# A nanobody against a lipoyl-binding domain

The target is the lipoyl-binding domain-containing protein from Digenea.

Target sequence: MEPNKVTDTGSVCVAPMAGLLRSVSVKVGDHVTDGQELCVLEAMKMHKSLHAAKAGVVKNVNCKTGDSVGEGDALIELE

Starting nanobody, numbered sequentially along the chain: EVQLVESGGGVVQPGGSLRLSCVASRIIDHDSIMAWYRQTPGNQRDWLATILASGYAVYADSVKGRFTVSRDNAKNTVYLQMNSLRPEDTALYYCRDQRNNYWGQGTLVTVSS

Modelled complex:
Amino acid sequence: MEPNKVTDTGSVCVAPMAGLLRSVSVKVGDHVTDGQELCVLEAMKMHKSLHAAKAGVVKNVNCKTGDSVGEGDALIELE
Amino acid sequence: EVQLVESGGGVVQPGGSLRLSCVASRIIDHDSIMAWYRQTPGNQRDWLATILASGYAVYADSVKGRFTVSRDNAKNTVYLQMNSLRPEDTALYYCRDQRNNYWGQGTLVTVSS
């Protein structure tokens, strides 16, 4: 079995809708696991937890608690 | 300070293709996040695609499979390749630098017979 040679060299958590970031749970350099909560977005008085799609290391955090974000904003980058 | 200039818009028939360009006035940071949006009259801007400095790209479902975003960092340019165009793709297309919240002036795409 060959090593995995096709790498998703980055994964990005993108805001799925406009809203308010209620929390950001990670910082650059953190190790995260698959499914780990990265941040919580409040939209229409509902909270949506945004999770890591893979295990990895946080490369960048482009947002902070309290930010208003728009659909499509790249919030957290993993590598 | 970065200025963004879109080009490549025009009139094309349904089923056609266009390639839009967004040229930045200075070197885009190696951590830059660039995006394409579009706007139709009377509506808010719709997000289409985001591309990281690495070249990793994410697409809105409405354009996935038809549009491809790419970048050439040596030319400070981001591209949007649009294929299989439909009349509903008629819009003003904007390039955005997410980190600095800079927007271009937009380039008009009209898909019409």
């Amino acid at each position: 079995m060959e090593p995995n040679k096709v790498t998703d060299t980055g994964s990005v958590c993108v805001a799925p809708m406009a809203g308010l970031l209620r929390s950001v749970s990670v910082k650059v350099g953190d190790h995260v696991t698959d499914g780990q909560e990265l941040c919580v977005l409040e939209a229409m008085k509902m909270h949506k937890s945004l999770h890591a799609a893979k295990a990895g290391v946080v490369k960048n955090v482009n947002c902070k608690t309290g930010d208003s974000v728009g659909e499509g904003d790249a919030l957290i980058e993993l590598e | 300070e970065v200025q963004l200039v879109e080009s490549g818009g025009g009139v094309v028939q349904p089923g056609g293709s266009l390639r839009l360009s967004c040229v930045a006035s200075r070197i885009i940071d190696h951590d830059s996040i660039m995006a394409w949006y579009r706007q139709t009259p009377g509506n808010q801007r719709d997000w289409l695609a985001t591309i990281l400095a690495s070249g990793y790209a994410v697409y809105a479902d409405s354009v996935k499979g038809r549009f491809t975003v790419s970048r050439d960092n040596a030319k400070n340019t981001v591209y949007l390749q649009m294929n299989s165009l439909r009349p509903e793709d008629t819009a003003l297309y904007y390039c955005r630098d997410q980190r600095n919240n800079y927007w271009g002036q937009g380039t008009l795409v009209t898909v019409s017979s």

Every structure and every change in binding here comes from computation rather than measurement.

## CDR1 and CDR2 facing the target's Val12, Val14 and Ala74

Problem: The binder's Val58, in CDR2, packs against the target's Val12 and Val14. Is Val58Leu predicted to improve on the starting design?

Solution: No, it is a large step backward, and the variant cannot be placed reliably on the target. Leucine is hydrophobic too, but it reaches farther, and there may be no room for it.

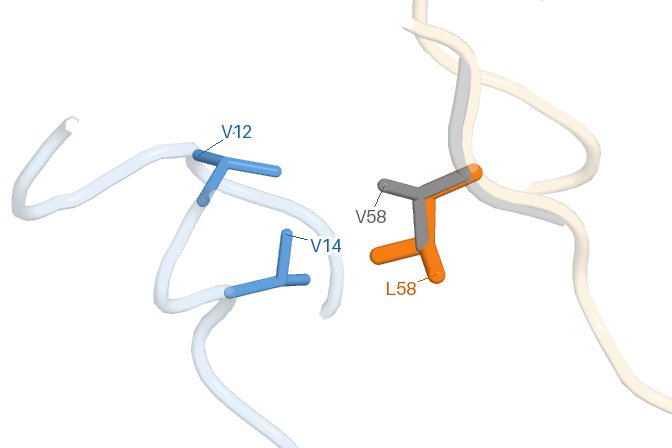
Val58Leu overlaid on the earlier pose near target Val12 and Val14, with the old side chain gray, the new one orange and target residues blue. Here and below, any dashes link polar atoms that lie close in one sampled model; the text counts only contacts that most of the models share.

Problem: Leu52, also in CDR2, rests on the target's Val12 and Glu77. With Leu52Tyr, would the modelled complex be more or less stable?

Solution: Much less stable, with no dependable binding mode. A rigid aromatic ring probably cannot fit where the leucine sits.

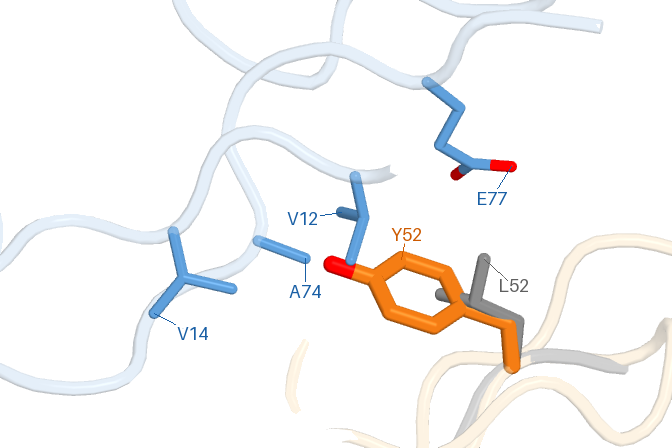
Leu52Tyr overlaid on the earlier pose, with target Val12, Val14, Ala74 and Glu77.

Problem: In CDR1, Ile33 touches the target's Ala74. Would you class Ile33Tyr as enhancing, reducing or neutral for predicted affinity?

Solution: Reducing. The binder's position becomes uncertain, perhaps because tyrosine is too bulky for this small contact.

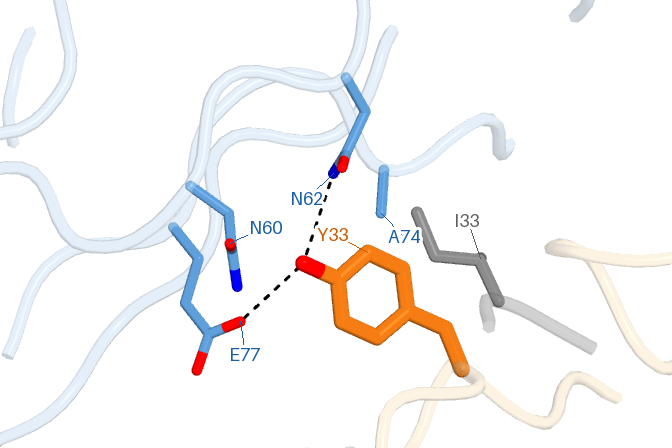
Ile33Tyr beside target Asn60, Asn62, Ala74 and Glu77.

Problem: Ile33Leu rearranges the same atoms in the side chain that meets the target's Ala74. Is this variant expected to bind better or worse than the starting design?

Solution: Far worse, and no convincing complex emerges. Size is unchanged, so shape is the likely cause: isoleucine branches at its beta carbon, next to the backbone, and leucine one carbon farther out.

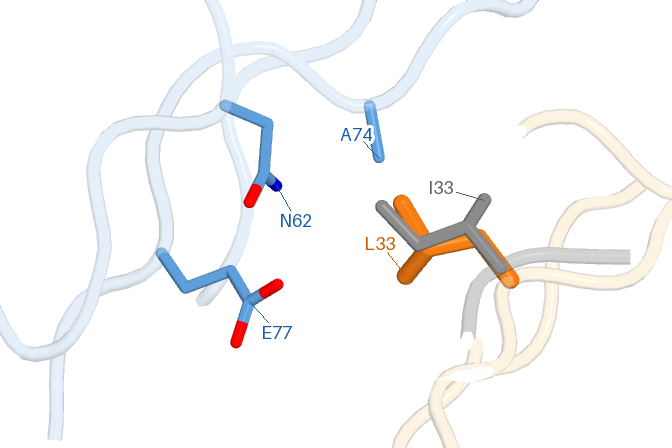
Ile33Leu beside target Asn62, Ala74 and Glu77.

Problem: Tyr56, in CDR2, lies across the target's Asp8, Gly10, Ser11 and Val12. Could Tyr56Phe cost the binder some of its modelled grip?

Solution: Yes, the predicted grip loosens and the pose is left in doubt. Only a hydroxyl is removed. It may suit this largely polar stretch of the target, although the starting model shows no hydrogen bond that would explain the loss.

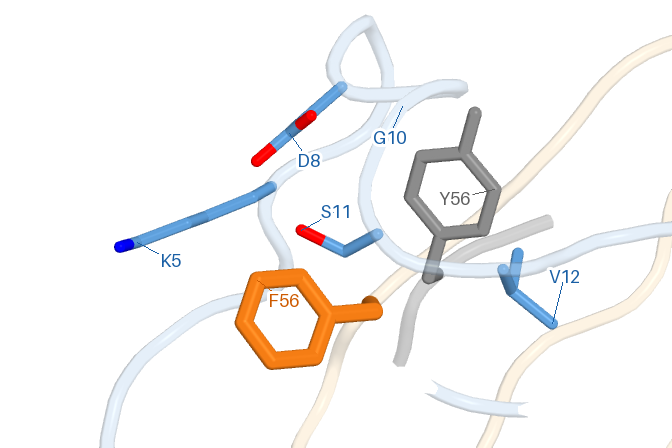
Tyr56Phe with target Lys5, Asp8, Gly10, Ser11 and Val12.

Problem: Suppose Ile33Val shortens the side chain that touches the target's Ala74. Would that be an upgrade for predicted binding?

Solution: No, a downgrade, again without a trustworthy pose. Valine keeps the beta branch but lacks one carbon. Taken with tyrosine and leucine, this suggests that the site needs both the reach and the shape of isoleucine.

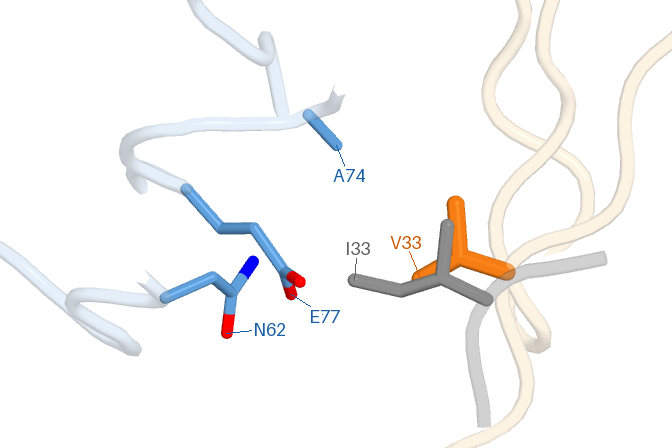
Ile33Val beside target Asn62, Ala74 and Glu77.

Problem: Leu52Phe puts a nonpolar ring in place of the leucine against the target's Val12 and Glu77. Is it predicted to beat the best design so far, still the starting one?

Solution: No, it falls far behind and finds no clear placement. Phenylalanine fares as tyrosine does, which points to the ring as the likely trouble, more than the hydroxyl.

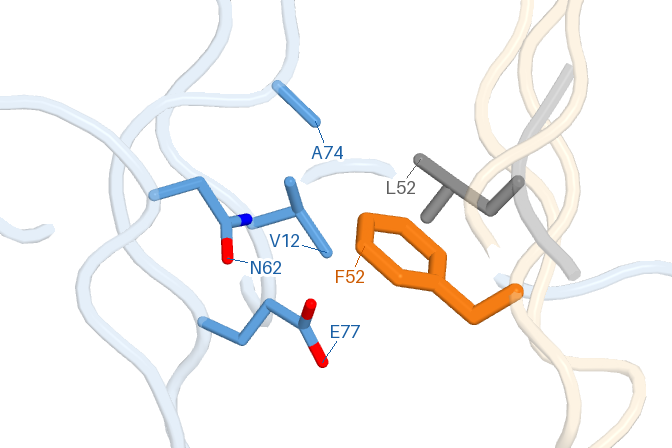
Leu52Phe with target Val12, Asn62, Ala74 and Glu77.

Problem: Leu52Glu brings a charge to that same contact with the target's Val12 and Glu77. Does the computed complex become more or less stable?

Solution: Far less stable, and its geometry is uncertain. A carboxylate is a poor partner for valine and would probably repel the target's glutamate.

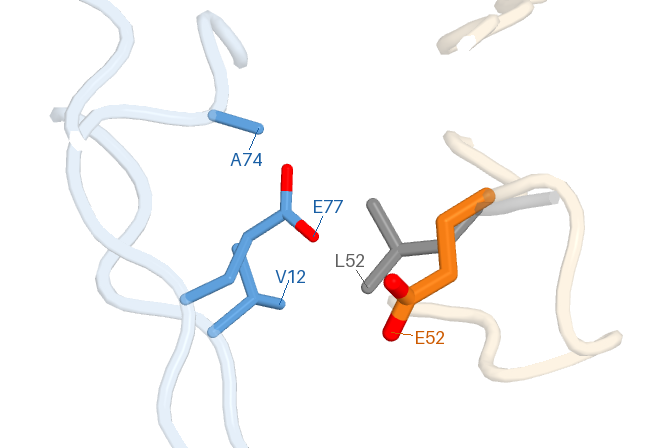
Leu52Glu overlaid on the earlier pose, with target Val12, Ala74 and Glu77.

## CDR2 and CDR3 around the target's Asp73 and Glu77

Problem: Arg96, in CDR3, forms a salt bridge with the target's Asp73. Does Arg96Tyr enhance predicted affinity, reduce it or leave it alone?

Solution: It is about neutral, and Arg96 stays. The tyrosine makes no lasting contact, and the binder's Tyr56 also loses touch with the target's Asp8. The salt bridge appears dispensable, perhaps because water competes well for surface charges.

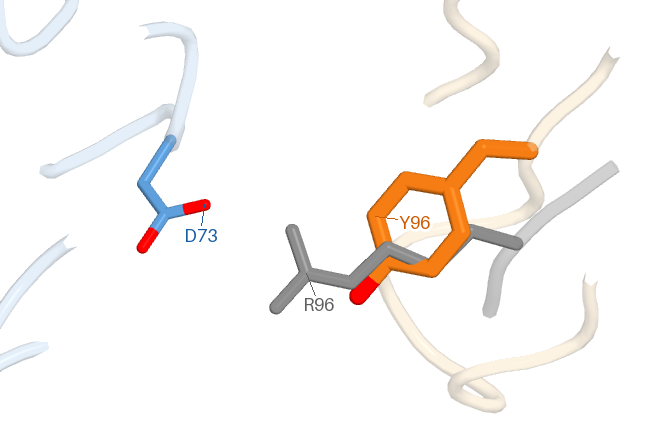
Arg96Tyr near target Asp73.

Problem: Leu52Ile moves the branch point of the side chain lying on the target's Val12 and Glu77. Should we expect better or worse binding?

Solution: Predicted binding is far better, and this variant becomes the best design so far. Ile52 touches the same two residues, so the contacts alone do not explain the gain. A beta-branched side chain may fit more snugly or steady the binder's backbone here.

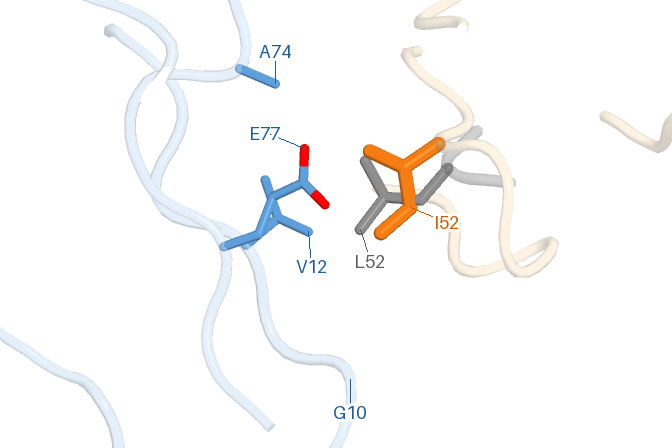
Leu52Ile with target Gly10, Val12, Ala74 and Glu77.

Problem: In the Ile52 design, Ala57 of CDR2 has no steady contact with the target. Could Ala57Ile weaken the predicted hold?

Solution: Yes, it does. The isoleucine makes no consistent contact either, so the cause is unclear. Its bulk might disturb the neighboring binder residues that do meet the target.

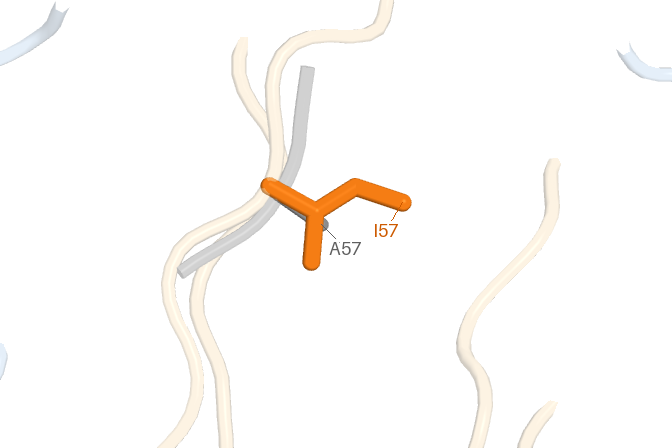
Ala57Ile, with the earlier binder overlaid on the new pose and no target residue near enough to draw.

Problem: Arg99, in CDR3, hydrogen-bonds to the target's Asn62 and forms a salt bridge with its Glu77. Would Arg99Thr be a predicted upgrade on the Ile52 design?

Solution: No, a steep downgrade. Both interactions vanish and nothing replaces them. Threonine is uncharged and probably too short to reach either partner.

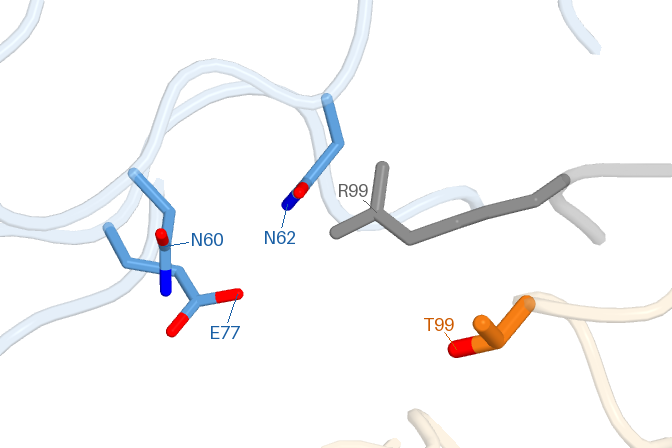
Arg99Thr with target Asn60, Asn62 and Glu77.

Problem: Arg96Glu reverses the charge of the residue paired with the target's Asp73. Is it computed to improve on the best design so far?

Solution: No, it is a step backward. Glu96 holds no contact, and the binder shifts. Its Tyr37 and Thr50 lose hydrogen bonds to the backbone of target Glu71 and Gly72, and its Ile52 leaves target Glu77. In exchange, binder Asp31 pairs with target Lys59, while binder Ile33 and Thr50 settle against target Glu77 and Val14, respectively. Since tyrosine is tolerated at position 96, repulsion from Asp73 is a likelier cause than the missing salt bridge.

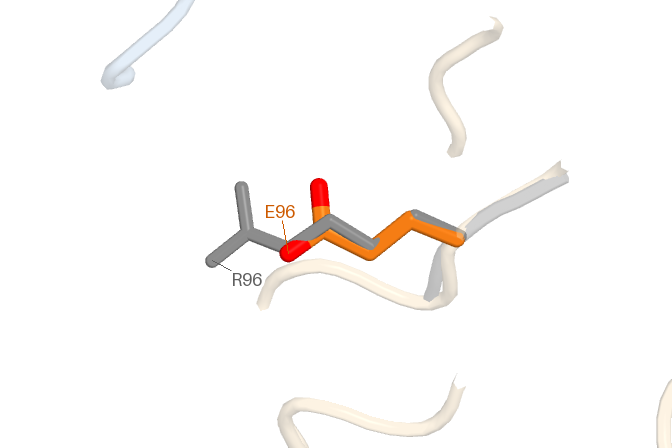
Arg96Glu, with the earlier binder overlaid on the new pose and no target residue within drawing range.

Problem: Ile52Val trims one carbon from the side chain against the target's Val12 and Glu77. Is the modelled complex more or less stable?

Solution: More stable, so Val52 is carried forward. It keeps both contacts. The binder's Tyr56 gains a hydrogen bond to the backbone of target Gly10, and its Val58 now packs steadily on target Val12, though its Arg99 loses the salt bridge to target Glu77. A smaller beta-branched residue may let CDR2 sit closer, which would also fit the poor showing of the aromatic rings.

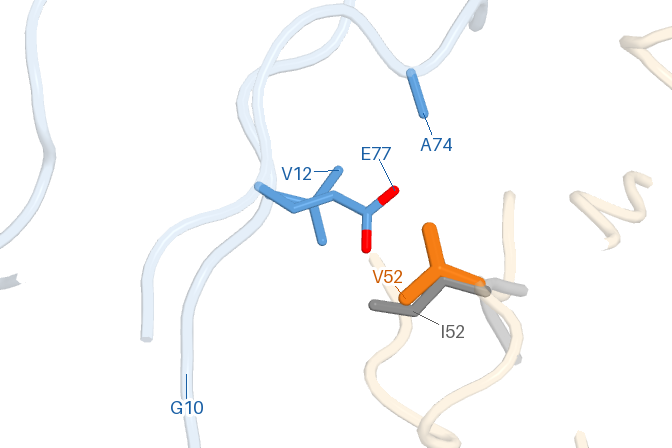
Ile52Val with target Gly10, Val12, Ala74 and Glu77.

## Contacts with the target's Gly72, Val14 and Asn62

Problem: Thr50, in CDR2, hydrogen-bonds to the backbone of the target's Gly72. Relative to the Val52 design, is Thr50Gly enhancing, reducing or neutral for predicted affinity?

Solution: Strongly reducing, with no credible pose. Glycine has no hydroxyl to offer, and it may also leave a cavity and loosen the binder's backbone. This variant cannot separate those effects.

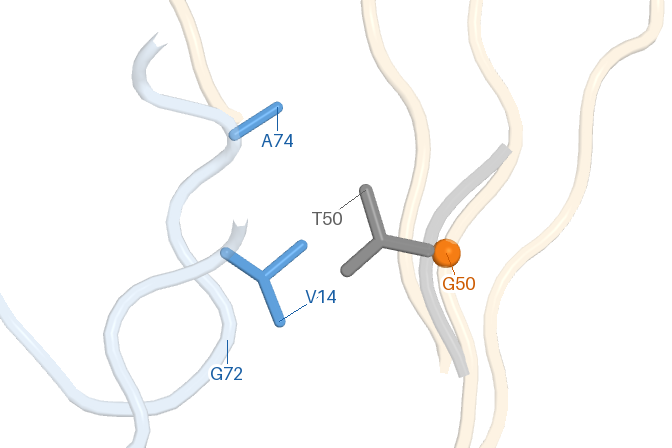
Thr50Gly overlaid on the earlier pose, with target Val14, Gly72 and Ala74.

Problem: Val58Ala shrinks the side chain resting on the target's Val12 and Val14. Is this variant predicted to bind better or worse than the Val52 design?

Solution: Better, and it becomes the best design so far. Ala58 only grazes the target's Asp8, Val12 and Val14, but its neighbors find new partners. The backbone of binder Ser54 hydrogen-bonds to target Lys5, binder Tyr56 packs on that lysine, and binder Ala57 meets target Val6. Tyr56 gives up both its packing and its hydrogen bond with target Gly10. Less bulk seems to make room for the target's N-terminal segment to lie along CDR2, consistent with the loss seen for the larger leucine.

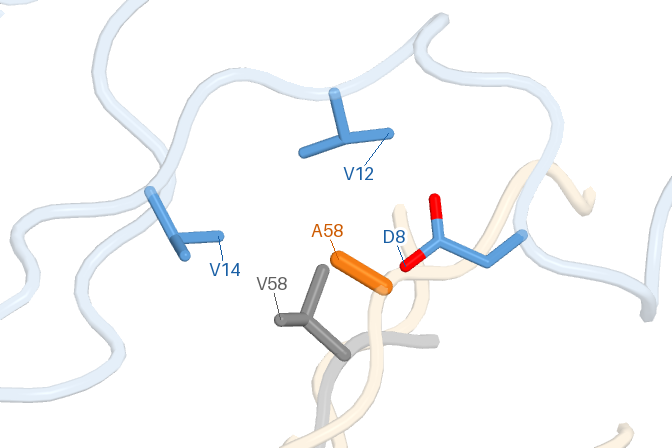
Val58Ala with target Asp8, Val12 and Val14.

Problem: In this design, Arg99 keeps its hydrogen bond to the target's Asn62. Could Arg99Asn cost some of the computed grip?

Solution: Yes, the predicted grip slackens, and Arg99 stays. Asparagine can form hydrogen bonds but makes no stable contact here. Like threonine, it probably lacks the reach, and it also lacks the positive charge that suits this acidic neighborhood.

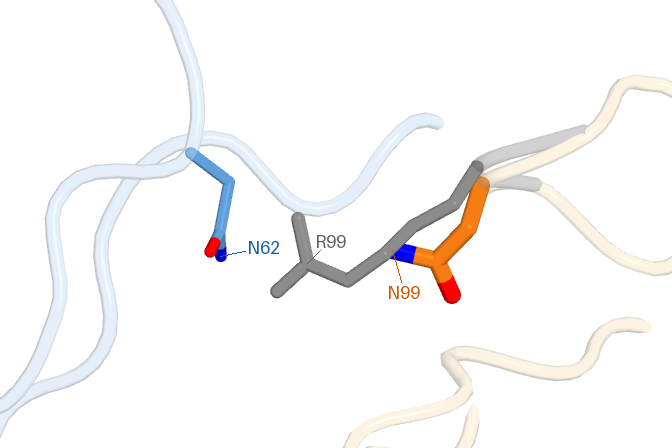
Arg99Asn near target Asn62.

## The interface as a whole

The best design overall carries Leu52Val, reached by way of isoleucine, and Val58Ala. It is predicted to bind far better than the starting nanobody, and its interface is modelled with confidence.

Final sequence: EVQLVESGGGVVQPGGSLRLSCVASRIIDHDSIMAWYRQTPGNQRDWLATIVASGYAAYADSVKGRFTVSRDNAKNTVYLQMNSLRPEDTALYYCRDQRNNYWGQGTLVTVSS

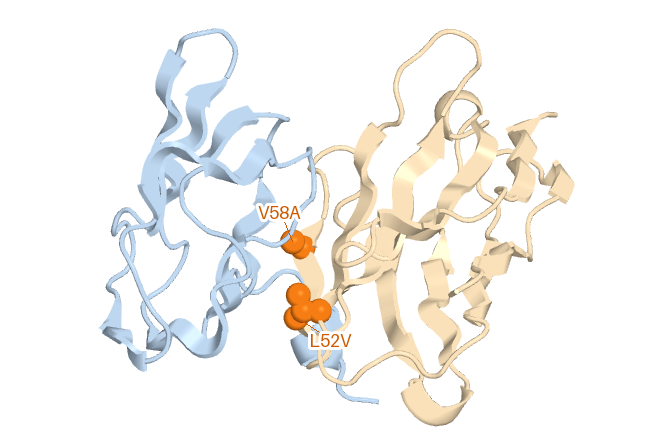
The whole final complex, with the target pale blue, the binder pale orange and the side chains that differ from the start as orange spheres.

The predictions favor compact side chains in CDR2, opposite the target's Val12 and Val14. Binder position 52 does best with a small, beta-branched hydrophobe, valine ahead of isoleucine, and position 58 with alanine. They also favor keeping Thr50 for the backbone of target Gly72, tyrosine at 56, alanine at 57 and isoleucine at 33, which ends up against target Asn62 and Ala74. In CDR3, they favor the long, basic Arg99 reaching target Asn62, while position 96 accepts arginine or tyrosine.

Other modelled contacts are untested by mutation. The binder's Trp47 covers target Val14, Glu71 and Gly72, and its Tyr37 and Gln98 hydrogen-bond to the backbone of target Glu71 and Ala74, respectively. The binder's Ser54, Tyr59, Lys64 and Thr68 help hold the target's Lys5, Val6 and Asp8, with a salt bridge between Lys64 and Asp8.

The predictions argue against aromatic rings at binder positions 33 and 52, added bulk at 57 and 58, glycine at 50, short polar residues at 99, and negative charge at 52 or 96, where the target presents its own Glu77 and Asp73.